The target is a hemerythrin-like domain-containing protein from Paenibacillus.

Target sequence: MTAYLGPAWRRLTEEHRSLGDMVYTLEAKVRAAGMDRGGRRSFPEWVLDDLHRSAAALRAELDLHSLWETKDLFPWLMELFPTPEGHIIVTSLWMLEKEHELADEFFDSFFREVGDLKAGRRGAALTRVLEDLMQAVRLVREHLEAEEDLLLPLMQESLQLAGEQG

Starting binder: RDLYRDFRVFRRYRRIFRRFTRRLFRLFRELRGGDDDGDADDRLDRLFRRFLAVNRRYQRYFERRDR

Here is the predicted structure of the unmutated complex.
Amino acid sequence: MTAYLGPAWRRLTEEHRSLGDMVYTLEAKVRAAGMDRGGRRSFPEWVLDDLHRSAAALRAELDLHSLWETKDLFPWLMELFPTPEGHIIVTSLWMLEKEHELADEFFDSFFREVGDLKAGRRGAALTRVLEDLMQAVRLVREHLEAEEDLLLPLMQESLQLAGEQG
Amino acid sequence: RDLYRDFRVFRRYRRIFRRFTRRLFRLFRELRGGDDDGDADDRLDRLFRRFLAVNRRYQRYFERRDR
Repeated sequence: MTAYLGPAWRRLTEEHRSLGDMVYTLEAKVRAAGMDRGGRRSFPEWVLDDLHRSAAALRAELDLHSLWETKDLFPWLMELFPTPEGHIIVTSLWMLEKEHELADEFFDSFFREVGDLKAGRRGAALTRVLEDLMQAVRLVREHLEAEEDLLLPLMQESLQLAGEQG
Repeated sequence: RDLYRDFRVFRRYRRIFRRFTRRLFRLFRELRGGDDDGDADDRLDRLFRRFLAVNRRYQRYFERRDR
């Protein structure tokens, strides 16, 4: 049980750093695109494609990270920390899953709006494309922060338990 | 369905959730570390009941949304 502790915290730290870097880079791209003319300027197609690719990569990495947390990390933490901490972990899983669903809805809206914009469909707007993506990115950033708020205290507790006789 | 309204509601919930969990973990450390000033159990119980009530309120909002 305690042998899992070191590798798990290393993986969590690295994946959060990697996701954080992706969030920061994508956020900067969205802000730069919006600043050209208040977000109303028509973009070259390669800009839309780059945003699309970056958003898809972030979503895929978030999905893999969340799956690992749900299948491995949190169940392990719940075994290590029974009630009352375990109850907070269970409630946190519900909140984190719901947050992930909301982020996916904004990603889906972004992907649809990019397609509509490229097809010249009525109602498609560049500002909506950027707004949807910015909300998805913000949700991911805040999601990672919420996980850290949960996990840092549990990490400190885990280190104490691993020292057991102390 | 209004994604932006749901996002704003969720952000409020997350802020409240973070405040509760920070306080709950502080109390857990006090109880575990022996720094308890004699009423940490009572404060934990009260805080936990409030935490559950808030969570139930937001869970109901999102359950209605899903229907």

All structures and effects on binding here are computed predictions, not measurements.

## Round 1: R11E

If R11E goes into the binder, is the complex more or less stable?

Prediction: About equally stable. On the binder's first helix, R11 forms a salt bridge with target E142 but lies near the positive target R138. Glutamate instead meets a like charge in E142, so perhaps neither charge fits cleanly. The starting design remains the reference, the best so far, on which each round builds.

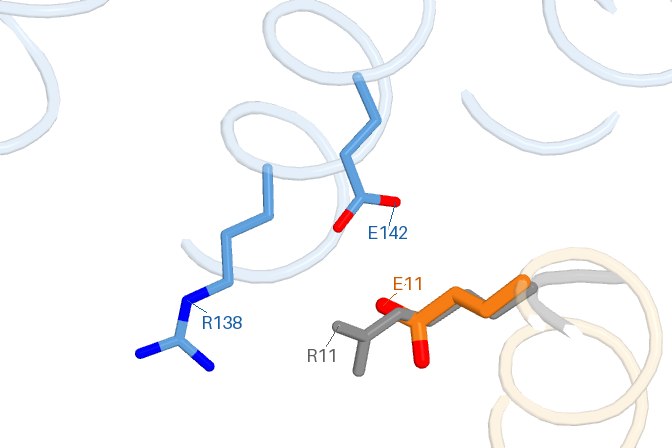
R11E beside target R138 and E142, with the old side chain gray, the new one orange and target residues blue. Dashes in these pictures mark polar contacts in a single prediction; a bond that most other predictions lack is treated as absent in the text.

## Round 2: R22K

What does R22K do to affinity?

Prediction: Leaves it about the same. Lysine keeps the positive charge but loses arginine's salt bridge to target D149, suggesting that this pairing is dispensable. The reference keeps R22.

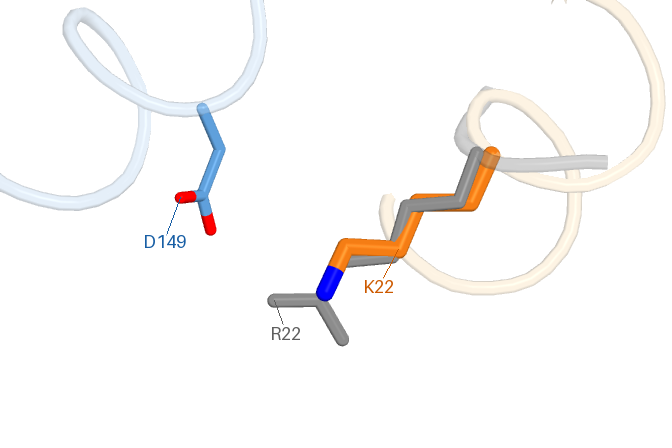
R22K near target D149.

## Round 3: R65K

Is R65K worth keeping for binding purposes?

Prediction: Not especially; binding barely changes. R65, on the binder's second helix, pairs with target E105, whereas lysine finds no lasting partner. Exposed salt bridges often add little because water competes for both charges, which may apply here.

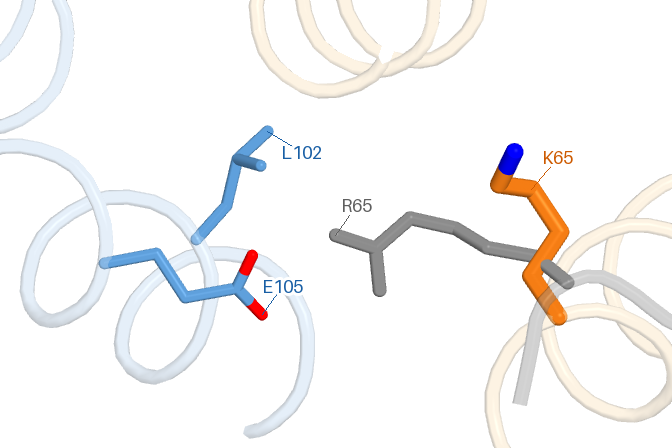
R65K with target L102 and E105.

## Round 4: R22Y

Is R22Y positive, negative or null for affinity?

Prediction: Null, most likely. The bridge to target D149 disappears again, and tyrosine makes no consistent contact. A new bridge from binder R29 to target E157 may compensate. The reference stands.

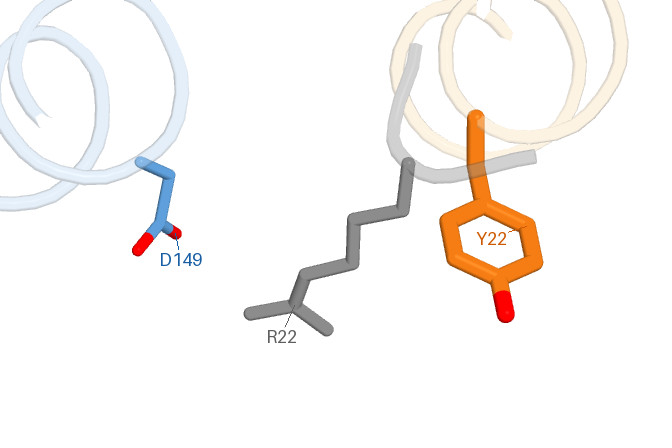
R22Y near target D149.

## Round 5: L3Y/R18F/R32M/F51L

What is the net effect of L3Y/R18F/R32M/F51L on binding?

Prediction: A large net loss. In the reference, binder R18 and R32 form salt bridges with target D149, E85 and E157, while binder L3 rests on target E105 and F106, and binder F51 on target I88 and T91. The variant cannot be placed reliably, so contacts cannot identify a culprit. All four edits are dropped.

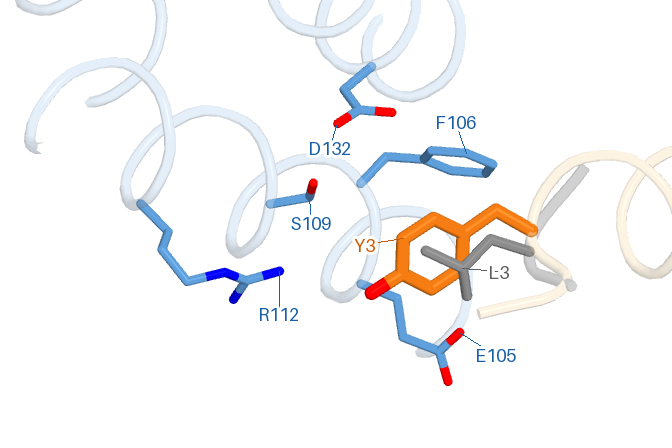
L3Y among target E105, F106, S109, R112 and D132.

## Round 6: Y4F/Y13F/F25N/R65A

Could Y4F/Y13F/F25N/R65A weaken the interaction?

Prediction: Yes, it likely weakens it greatly. The edits remove both tyrosine hydroxyls, including one at the position that hydrogen-bonds to target D132, along with a ring against target L150 and L154 and a charge paired with target E105. No dependable binding arrangement emerges, leaving the cause unresolved. The reference stays.

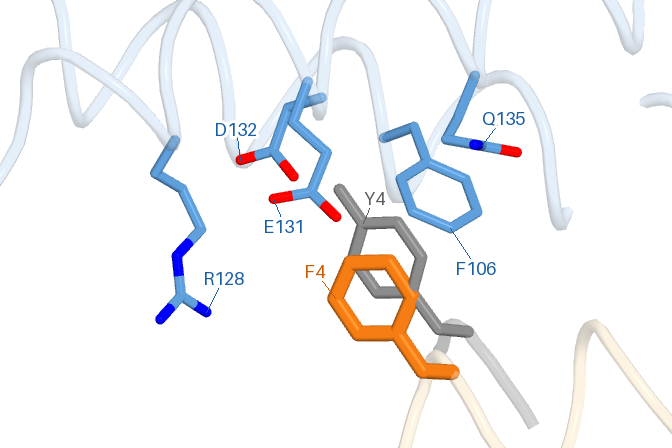
Y4F with target F106, D132 and Q135.

## Round 7: L3F/F17T/R18H/L24M

With L3F/F17T/R18H/L24M, does the complex become more or less stable?

Prediction: Far less stable. Binder F17 covers target T91, S92 and M95, a surface that threonine may be too small to fill. But the residues facing target F106, D149 and I88 change too, and the variant's placement is uncertain. Nothing carries forward.

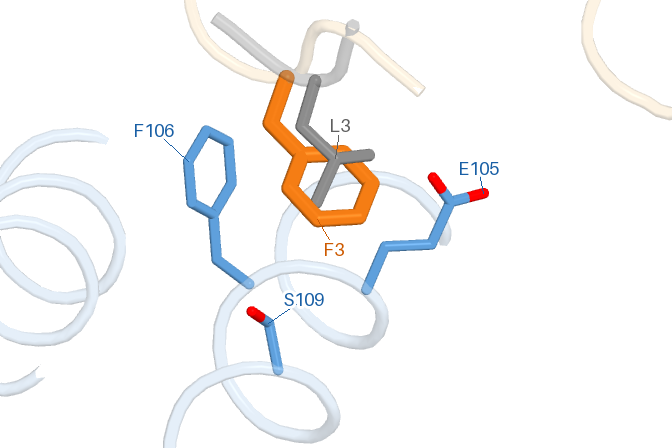
L3F beside target E105, F106 and S109.

## Round 8: F10E

How does F10E affect affinity?

Prediction: It reduces it. Binder F10 nestles among target M95, K98, E99 and L102. Glutamate retains only E99 and L102 and puts a negative charge beside E99. Repulsion and lost packing probably both contribute, and F10 stays.

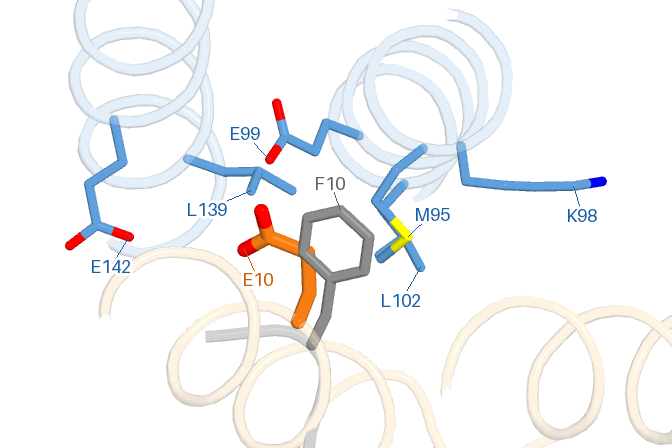
F10E among target M95, K98, E99 and L102.

## Round 9: F25R

For binding purposes, is F25R worth adopting?

Prediction: Yes, binding improves greatly. Phenylalanine lies against target I88, L150, P153 and L154. Arginine keeps the P153 contact and forms a salt bridge with target D149. The binder shifts, moving its F17 from target S92 and M95 to A146 and L150, so the gain may owe as much to the new seating as to the charge. This becomes the reference.

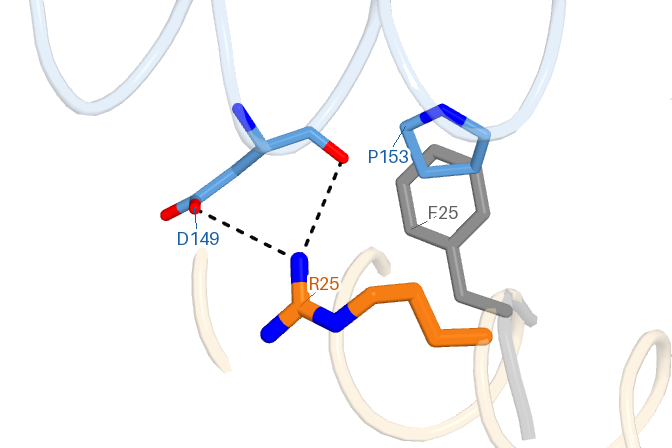
F25R with target D149 and P153, the old binder overlaid on the new pose.

## Round 10: D6E

Would you rate D6E positive, negative or null for affinity?

Prediction: Negative, most likely. Binder D6 sits against target L102, which the longer glutamate only grazes. The binder moves, and its F17 leaves target A146 and L150, possibly undoing part of the previous gain. D6 is retained.

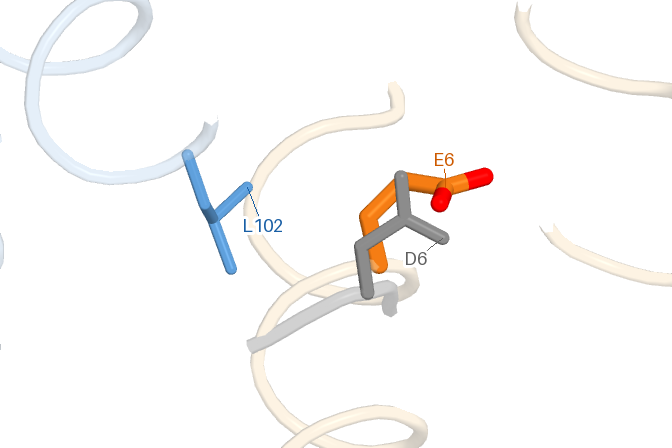
D6E beside target L102.

## Round 11: R11H/R14Q/F28M/F62Y

What happens to binding overall with R11H/R14Q/F28M/F62Y?

Prediction: A large net loss. Histidine escapes the repulsion from target R138, but glutamine gives up the salt bridge to target E99. Methionine loses target P153, and tyrosine loses target M95. Any of these losses could matter, and the set is discarded.

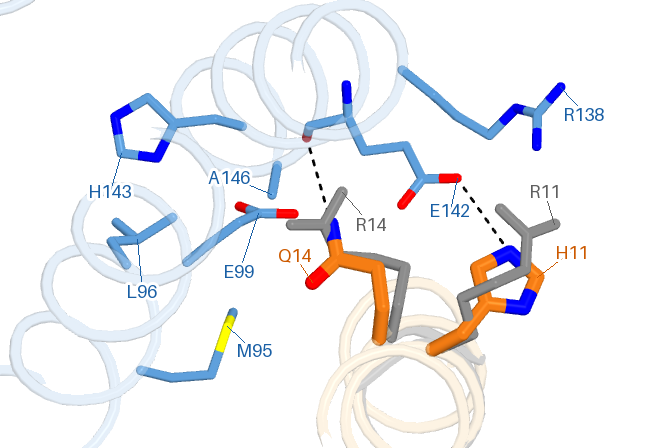
R14Q and R11H with target E99, R138, E142 and A146.

## Round 12: R14K

Could R14K weaken the interaction?

Prediction: Unlikely; it should strengthen it. Lysine preserves the salt bridge to target E99 and the hydrogen bond to the backbone of target E142. Both it and binder F17 now reach target L96, perhaps because its smaller tip fits more easily. Although binder Y4 loses contacts, K14 joins R25 in the reference.

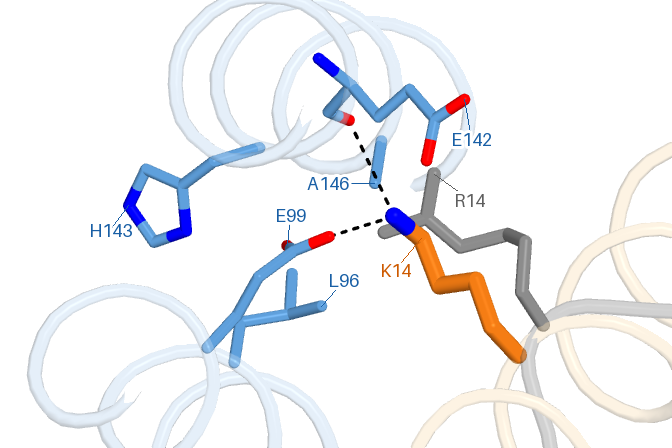
R14K among target L96, E99, E142, H143 and A146.

## Round 13: R43Q

Does R43Q make the complex more or less stable?

Prediction: About equally stable. Neither side chain at this second-helix position holds a contact with the target, which likely explains the indifference. R43 stays.

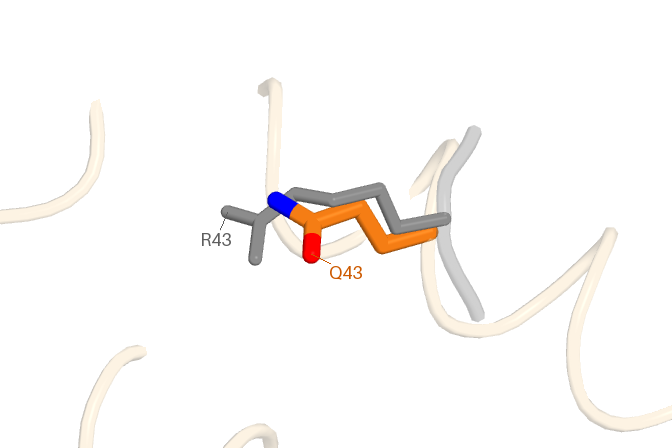
R43Q, with no target residue close enough to draw.

## Round 14: F7L/Y13K/L24I/D66M

What does F7L/Y13K/L24I/D66M do to affinity?

Prediction: Reduces it sharply. Leucine still meets target F106 and L139, and lysine still meets target M95, but both aromatic rings are gone. Isoleucine trades target P153 and L154 for I88 as the binder shifts, and methionine cannot keep the salt bridge to target K98. The effects cannot be separated, and none of the edits is kept.

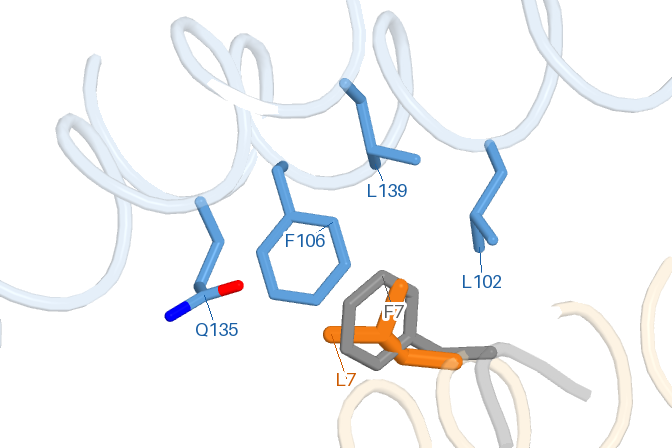
F7L with target L102, F106, Q135 and L139.

## Round 15: Q59N

Does Q59N earn a place in the binder?

Prediction: No, binding declines steeply. Glutamine leans on the ring of target W94, while asparagine, one carbon shorter, hardly reaches it. The binder shifts, and its K14 and F17 lose target L96. Weaker support from the second helix may thus unsettle the first.

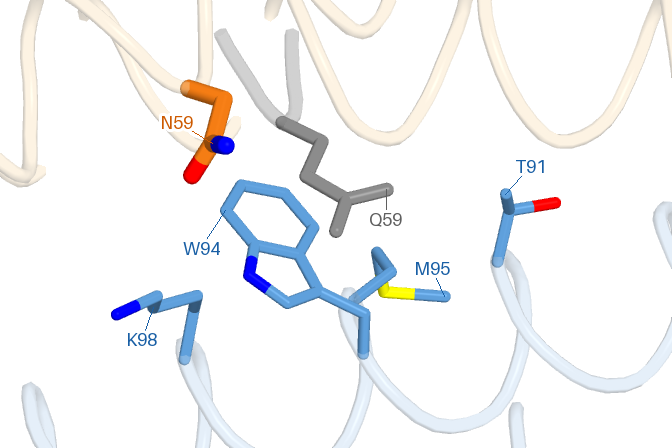
Q59N beside target T91, W94, M95 and K98.

## Round 16: L3Y/R32N/Q59I/R67Q

Is L3Y/R32N/Q59I/R67Q positive, negative or null for affinity?

Prediction: Positive, most likely. Isoleucine keeps target W94 and adds T91 and M95, a plausible fit for a branched, nonpolar side chain. Tyrosine retains leucine's contacts with target E105 and F106. Asparagine exchanges a salt bridge to target E157 for a hydrogen bond to target Q160, and binder position 67 stays unengaged. No single edit can claim the gain, and all four enter the reference.

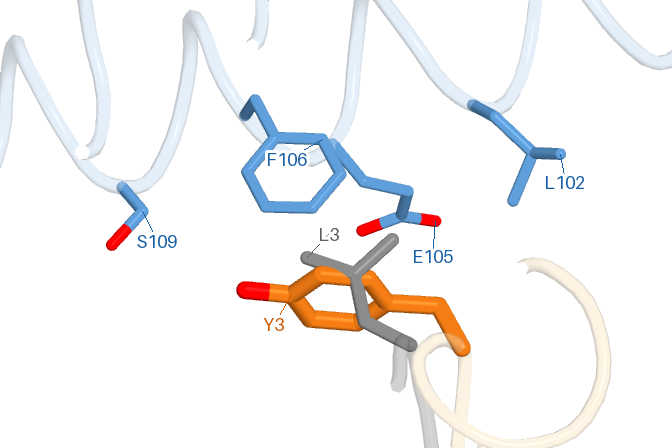
L3Y with target L102, E105, F106 and S109.

## Round 17: R56T

What is the net effect on binding of adding R56T?

Prediction: Essentially none. Arginine only brushes target H87 and threonine has no regular partner, so there seems little to lose. The reference is unchanged.

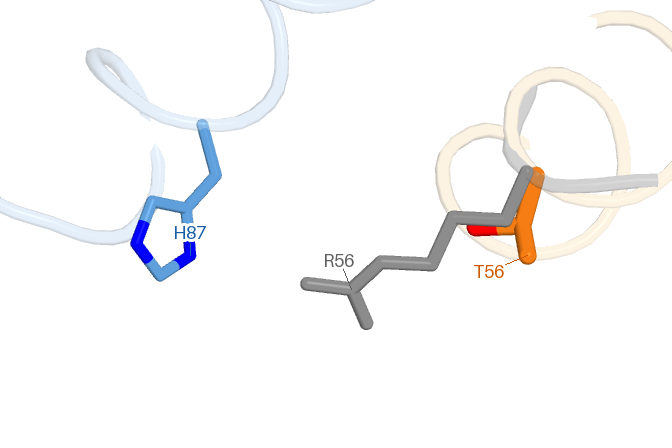
R56T near target H87.

## Round 18: F7Y/F17K/F28Q/F51T

Could F7Y/F17K/F28Q/F51T weaken the interaction?

Prediction: Yes, likely by a wide margin. Lysine abandons target L96, A146 and L150 for a hydrogen bond to target S92, and glutamine loses target P153, L154 and E157. Tyrosine loses target Q135, while threonine still touches target I88. Reduced hydrophobic burial is a plausible shared cause, and the edits are dropped.

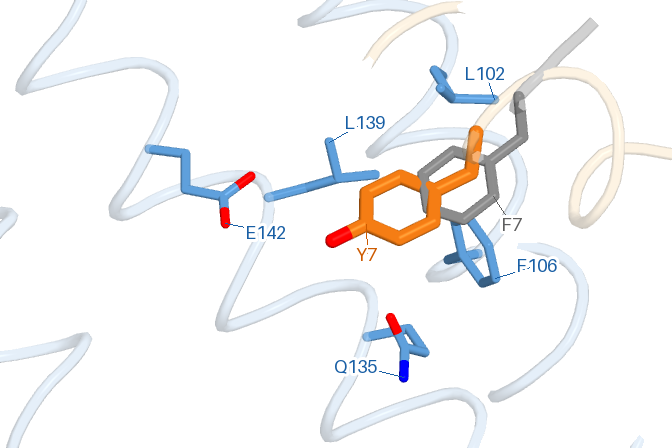
F7Y among target L102, F106, Q135, L139 and E142.

## What the predictions favor

The best design carries L3Y/R14K/F25R/R32N/Q59I/R67Q and is predicted to bind far better than the start.

Final binder: RDYYRDFRVFRRYKRIFRRFTRRLRRLFRELNGGDDDGDADDRLDRLFRRFLAVNRRYIRYFERRDQ

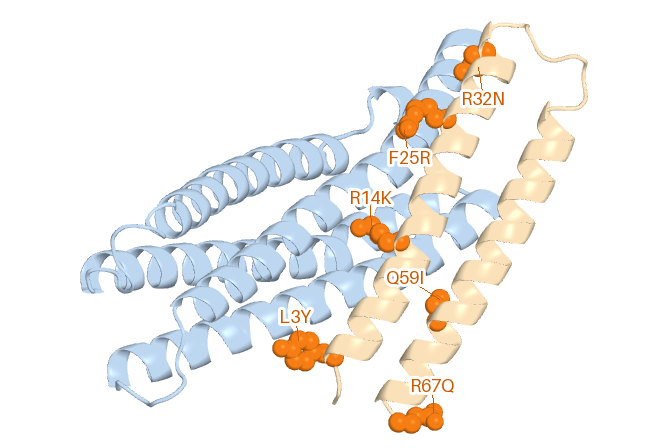
The final complex, target pale blue and binder pale orange, with side chains that differ from the start as orange spheres.

The predictions favor a broad hydrophobic face. On the binder's first helix, F7 and F10 cover the area around target L102, F17 meets target L96, A146 and L150, and L24 and F28 meet target P153 and L154. On the second, F48 and F51 cover target I88, while I59 and F62 cover target W94 and M95. Most of these positions change only in groups, or not at all, so their individual worth is uncertain.

Positive charge is favored at particular binder sites: lysine at 14, facing target E99, and arginine at 25, although its bridge to target D149 is not among the final contacts. Binder positions 11, 22, 43, 56 and 65 tolerate the single edits tried. The predictions argue against glutamate at 6 or 10, the short asparagine at 59, and replacing several interface rings with polar side chains at once.